# Fitting a Minibinder to Ribosomal Protein uL18

Let us begin with the surface our binder covered on bacterial large ribosomal subunit protein uL18. Its strands displayed tyrosines, an adjoining loop offered a leucine among polar neighbours, and a nearby helix bristled with lysines and arginines.

The target sequence: MNKNKLKAKRQWRRRKGARKTMIGTADKPRLAVYRSLNHVYAQVIDDLEGHTLASASTRDKGMGLDKTGGVEAAKAVGQKLAERASAAGVKKVVFDRGGFQYHGRVKALADGAREGGLQF

The starting design, a helical minibinder of 86 residues: MTAREFRQRSIALLEAIAREFPDEEVAELVEEARENRNDTEGQLGTVQNYNAFAEENAGLFSPKVKALTRAIVQLFDDFMHQRMSQ

Predicted complex (target, then binder):
Amino acid sequence: MNKNKLKAKRQWRRRKGARKTMIGTADKPRLAVYRSLNHVYAQVIDDLEGHTLASASTRDKGMGLDKTGGVEAAKAVGQKLAERASAAGVKKVVFDRGGFQYHGRVKALADGAREGGLQF
Amino acid sequence: MTAREFRQRSIALLEAIAREFPDEEVAELVEEARENRNDTEGQLGTVQNYNAFAEENAGLFSPKVKALTRAIVQLFDDFMHQRMSQ
């Protein structure tokens, strides 16, 4: 009973947040985060040019991840994204959490990206 | 898979889920998916919202709803994997 009521309330909040869209540019690209039950994905996107400047995910080969659906994996993705974004000349981004709450895997990814040098 | 195929298959799978698991939030996700017929970023968000719903409600799902859920999760993961190419 309480779990279903709490879940319905969280779903309504996520839907409202997901209607806002941020625009990434070459000077300050958009850090977009996507997740599924099994994976997390992150991209640094120049929306005006339609280019992905850097990306990382739990599906990347060579990540060395034992588990792909957890907080530890999400942090590793954030760190790898920051490394790749830096190699592409990106320092500042606009973080687009896509209507998700800032905790769990989304927070871990953001923490890893900041630790790797991305500013947002 | 093309972005158009992703958008269309997402609608079809969500419609199938809604037929097998009647629920107000699932019905709203179907409507959102239809509104996102021409908006790939919006459709990614809609499918992500269903994935979150499925994570919280998996204990209520029949075997058929579980299979449809696996299909839309796989659809999302395949599209994202392809899109993440250099």
């Amino acid at each position: 009973m309480n779990k279903n009521k709490l879940k319905a309330k969280r779903q309504w909040r996520r839907r409202k947040g997901a209607r806002k869209t941020m625009i990434g540019t070459a000077d300050k690209p958009r850090l977009a985060v996507y997740r599924s039950l099994n994976h997390v994905y992150a991209q640094v996107i120049d929306d005006l040019e339609g280019h992905t400047l850097a990306s990382a995910s739990t599906r990347d080969k060579g990540m060395g991840l034992d588990k792909t659906g957890g907080v530890e994996a999400a942090k590793a993705v954030g760190q790898k994204l920051a490394e790749r974004a830096s190699a592409a000349g990106v320092k500042k981004v606009v973080f687009d959490r896509g209507g998700f709450q800032y905790h769990g895997r989304v927070k871990a990814l953001a923490d890893g990206a900041r630790e790797g040098g991305l500013q947002f | 898979m093309t972005a158009r195929e992703f958008r269309q298959r997402s609608i079809a799978l969500l419609e199938a889920i809604a037929r097998e698991f009647p629920d107000e939030e699932v019905a709203e996700l179907v409507e959102e998916a239809r509104e996102n017929r021409n908006d790939t970023e919006g459709q990614l968000g809609t499918v992500q919202n269903y994935n979150a719903f499925a994570e919280e409600n998996a204990g209520l799902f029949s075997p058929k709803v579980k299979a449809l859920t696996r299909a839309i999760v796989q659809l999302f993961d395949d599209f994202m994997h392809q899109r993440m190419s250099q």

Nothing here was measured: the structures were predicted, and every effect on binding was a computed judgement of the modelled interface. Each mutation was made on the best design so far, which we will call the template.

## 1. D77→N

On binder helix 4, D77 hydrogen-bonded to target S36 and Y41, and through its backbone to R59. Changing it to asparagine was predicted to weaken binding. This design could not be placed reliably on the target. Since asparagine nearly matches aspartate in shape, the missing charge was the likely cause.

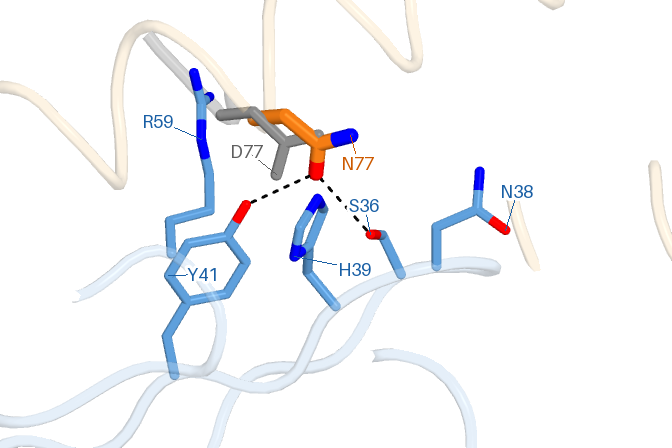
D77→N near target S36, Y41 and R59, with the old side chain gray, the new one orange and target residues blue. Throughout, dashed lines are the polar contacts of just the one model drawn; the text goes by what most predictions agree on, which may be fewer bonds.

## 2. Y50→F

This mutation removed the hydroxyl from Y50, a residue on binder helix 3 with no consistent target contact. Predicted binding was essentially unchanged. Phenylalanine found no partner either, so the hydroxyl probably mattered little to the interface.

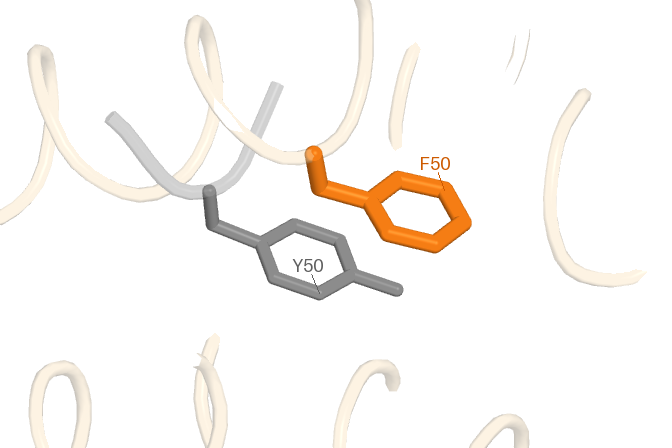
Y50→F, with no target residue near enough to draw.

## 3. E32→D

On binder helix 2, E32 lacked a regular partner on the target. Shortened to aspartate, it gave a design that ranked about level with the template. D32 did form a salt bridge with target K16, but such pairs often barely repay the cost of shedding water.

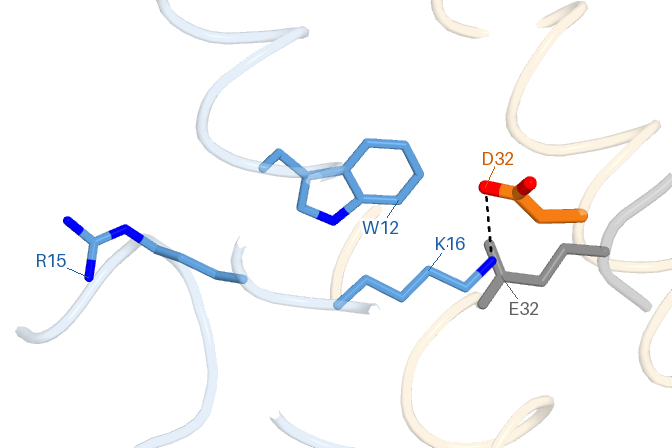
E32→D beside target W12, R15 and K16.

## 4. L44→V

Binder L44, on helix 3, rested against target Y34. A smaller valine left predicted binding much the same. It still reached that ring, which suggests that either hydrophobic side chain was sufficient.

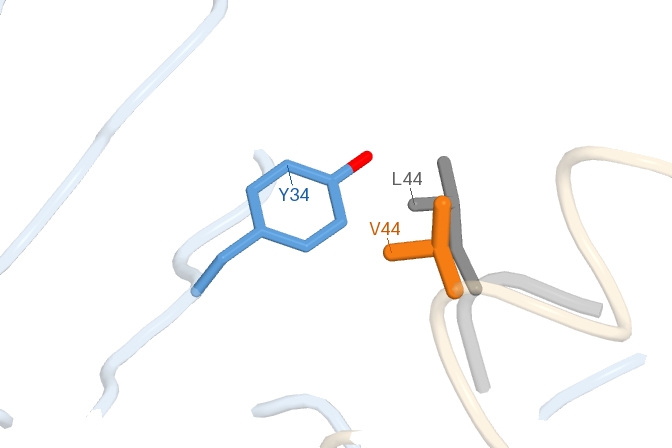
L44→V next to target Y34.

## 5. E25→W

What about adding a large ring? Tryptophan replaced E25, which sat on binder helix 2 without a lasting target contact. The design was expected to be neither a stronger nor a weaker binder. W25 lay against target A8, K9 and W12, and the contacts alone did not explain why this brought no gain.

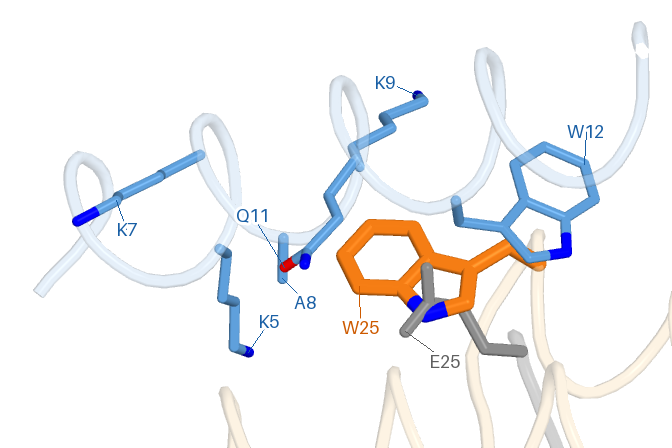
E25→W alongside target A8, K9 and W12.

## 6. M84→L

Near the end of binder helix 4, M84 nestled against target Y41, Q43, S55 and A56. With leucine there, the ranking hardly moved. L84 kept all but the A56 contact, apparently filling the site adequately, while binder E55 gained a salt bridge with target R35.

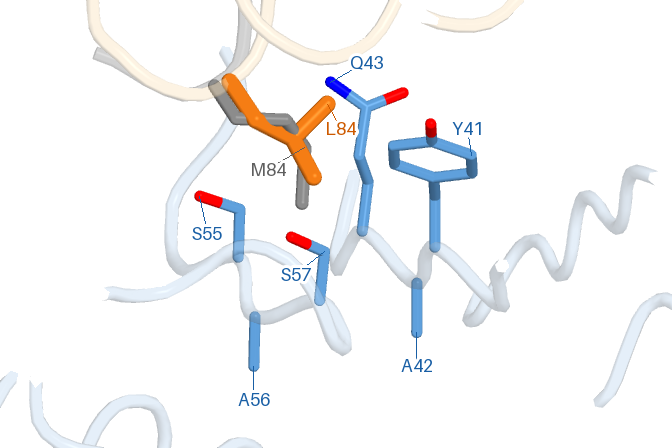
M84→L among target Y41, Q43, S55 and A56.

## 7. H81→E

Binder H81, also on helix 4, leaned against target R59. Substituting glutamate made no clear difference to predicted binding. E81 kept the packing and added a salt bridge with R59, whose benefit may have been offset by competition from water.

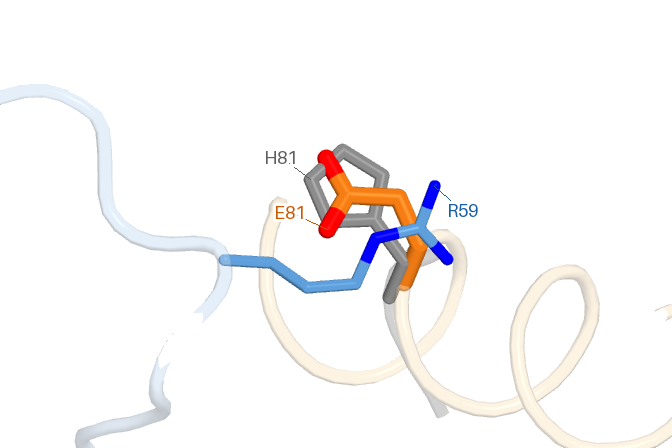
H81→E facing target R59.

## 8. H81→N

The same histidine, lying against target R59, now became asparagine. This design ranked alongside the template. N81 also touched the arginine, so the position seemed tolerant of different polar side chains, charged or neutral.

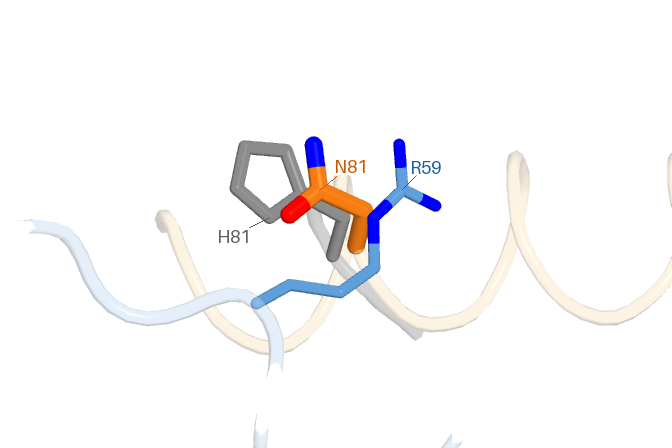
H81→N beside target R59.

## 9. D77→M

Here hydrophobic methionine replaced binder D77, the hydrogen-bonding partner of target S36, Y41 and R59. The result was expected to be a weaker binder. No trustworthy bound arrangement emerged, plausibly because an uncharged, greasy side chain could not satisfy the serine and tyrosine hydroxyls as a carboxylate had.

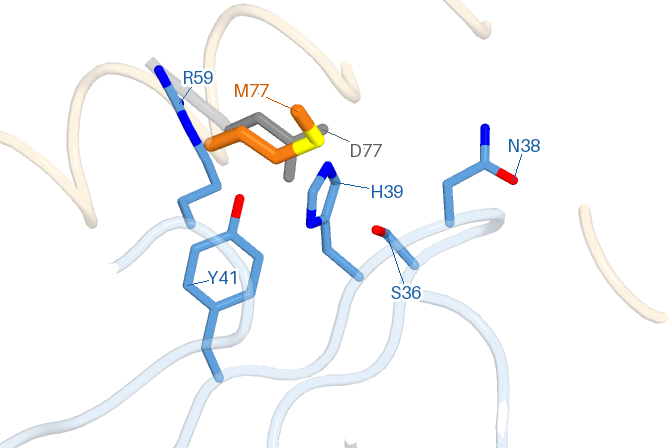
D77→M near target S36, H39, Y41 and R59.

## 10. E28→M

On binder helix 2, E28 touched target W12 before being exchanged for methionine. Predicted binding held steady. M28 settled against target A8 and K9 instead, probably trading one modest contact for another of similar worth.

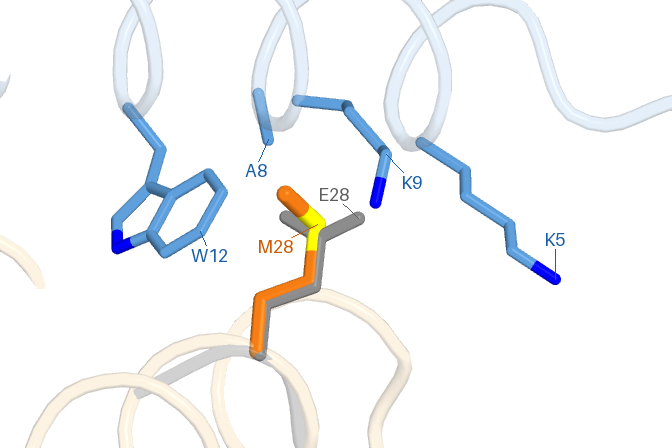
E28→M near target A8, K9 and W12, with the old binder superimposed on the new pose.

## 11. D77→Q

Glutamine put a longer, neutral amide where binder D77 had bonded to target S36, Y41 and R59. The design ranked lower, and its position on the target was uncertain. Asparagine, methionine and glutamine had all removed the negative charge, making that loss the simplest explanation.

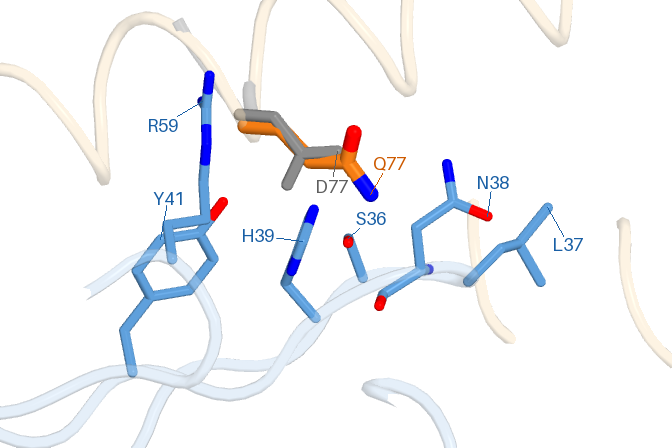
D77→Q superimposed on the earlier design's pose, near target S36, Y41 and R59.

## 12. E56→W

Binder E56, on helix 3, formed a salt bridge with target R10. Replacing it with tryptophan was predicted neither to strengthen nor to weaken binding appreciably. W56 made no persistent target contact, so the bridge appeared dispensable.

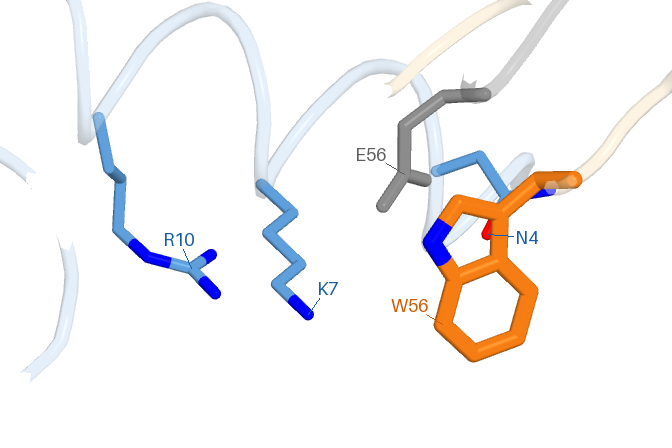
E56→W near target N4, K7 and R10.

## 13. A52→T

A52, on binder helix 3, only grazed target R35. Threonine added bulk and a hydroxyl, and the design ranked about the same. T52 hydrogen-bonded to R35, and binder E55 gained a salt bridge with that arginine. Perhaps these bonds merely replaced ones to water.

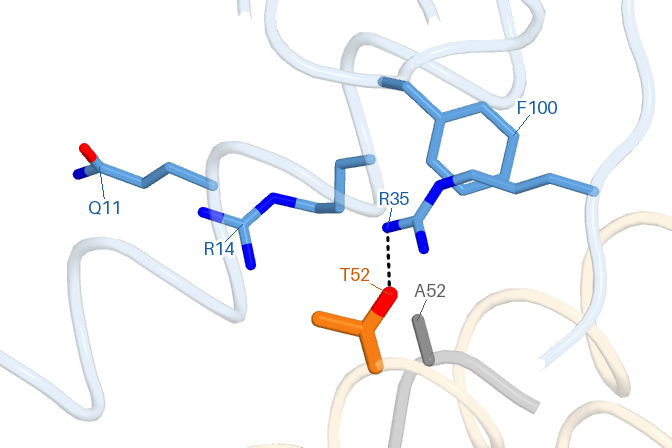
A52→T among target Q11, R14, R35 and F100.

## 14. V73→D

Binder V73, on helix 4, made hydrophobic contact with L37 in the target's loop. Aspartate put a charge in its place. Predicted binding was greatly improved, and this design became the template.

D73 still touched L37 but also hydrogen-bonded to its backbone, and binder N51 now met L37 too. Remember that even a hydrophobic residue has a polar backbone. The short carboxylate probably accepted a bond from the backbone NH, anchoring the loop while preserving the packing.

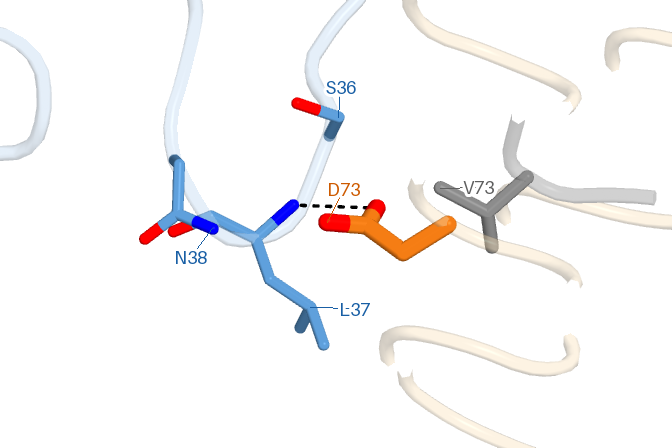
V73→D beside target S36, L37 and N38.

## 15. E41→D

In the template carrying D73, E41 on binder helix 3 both lay against target Y34 and hydrogen-bonded to it. Shortening it to aspartate reduced predicted binding. D41 only brushed the tyrosine, and binder R83 lost its own hydrogen bond to Y34. With the charge preserved, reach was the likely problem.

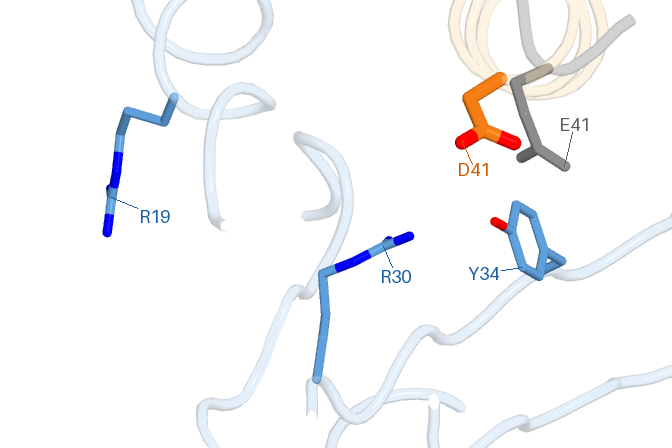
E41→D near target R19, R30 and Y34.

## 16. A52→E

In this template, binder A52 made just a glancing contact with target Q11. Glutamate there left predicted binding about where it had been. E52 formed a salt bridge with target R35 and the binder shifted on the target, a rearrangement that may have cancelled any benefit.

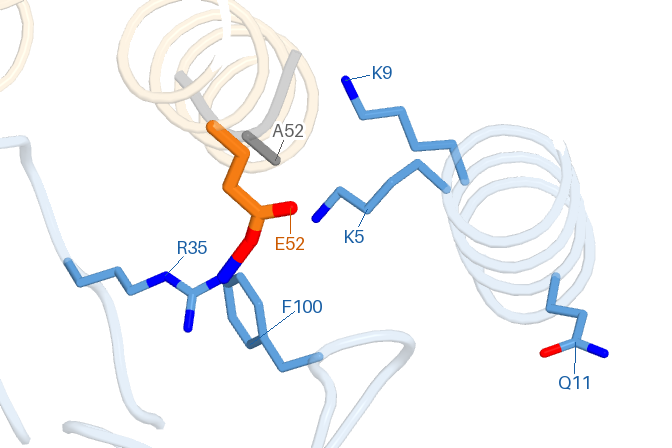
A52→E among target Q11, R35 and F100.

## 17. D73→Y

Tyrosine replaced binder D73, which touched target L37 and bonded to its backbone. This design ranked far lower, and no dependable placement on the target was found. Presumably the bulky ring crowded the loop and could not reproduce aspartate's backbone bond. The template kept D73.

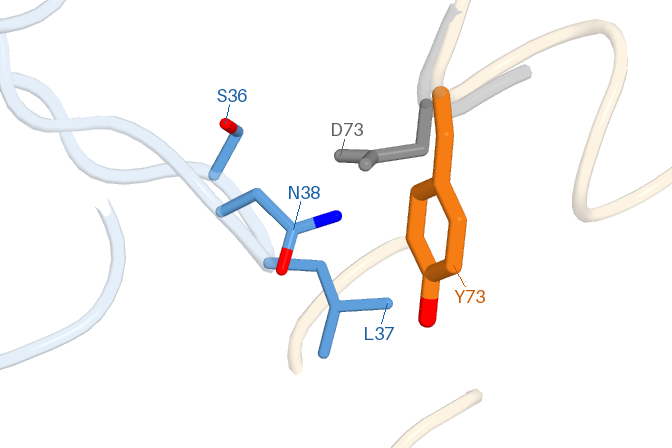
D73→Y next to target S36, L37 and N38.

## 18. N51→F

On binder helix 3, N51 rested against target L37. Mutation to phenylalanine was predicted to strengthen binding, and the design became the template. F51 spread across target R35, S36 and L37, while binder D73 gained a hydrogen bond to target N38. The broad ring likely covered this stretch more fully than the small amide had.

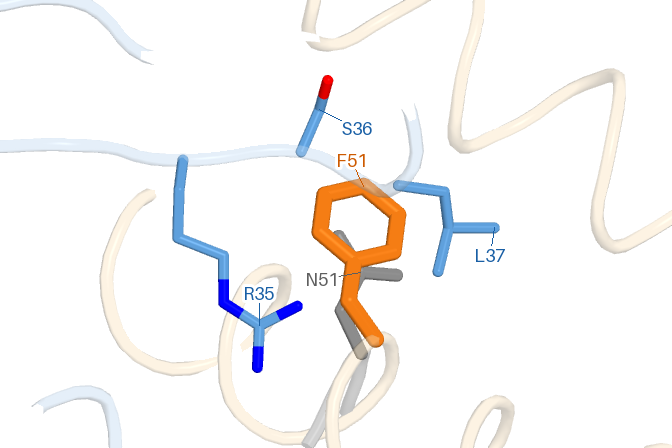
N51→F alongside target R35, S36 and L37.

## The best design and what this surface favored

The best design carried just V73→D and N51→F. It ranked far higher than the starting design, and its interface was predicted with confidence.

Its sequence: MTAREFRQRSIALLEAIAREFPDEEVAELVEEARENRNDTEGQLGTVQNYFAFAEENAGLFSPKVKALTRAIDQLFDDFMHQRMSQ

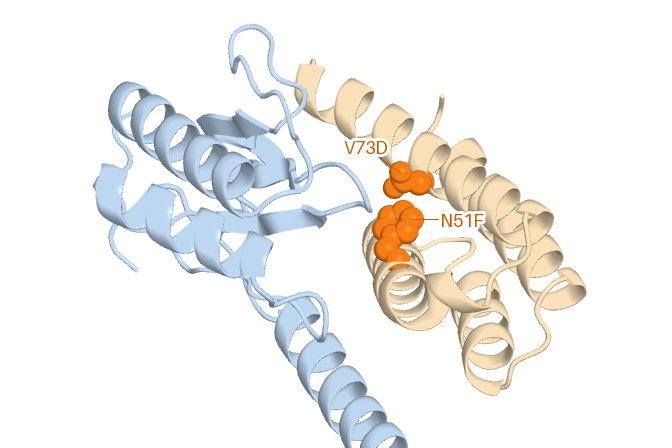
The whole final complex, with the target pale blue, the binder pale orange and side chains differing from the start as orange spheres.

So what did this target want? Above all, the predictions favored a close fit around its loop from S36 to H39. That meant aspartate at binder position 73 for the target's L37 backbone and N38, aspartate at 77 for target S36 and Y41, and phenylalanine at 51 to cover target R35 through L37.

On the strands, they favored glutamate at binder position 41, long enough to bond to target Y34. Leucine or valine served at binder position 44, and methionine or leucine at 84. Binder Q48, F76, M80 and R83 also contacted this face, although no mutation tested them.

The changes to avoid were removing the charge at binder position 77, shortening the acid at 41 and putting a bulky ring at 73. Extra salt bridges, or new packing against the target's helix, left predicted binding about the same. The predictions favored acids of the right length facing the target's hydrogen-bond donors, with hydrophobic packing close beside them.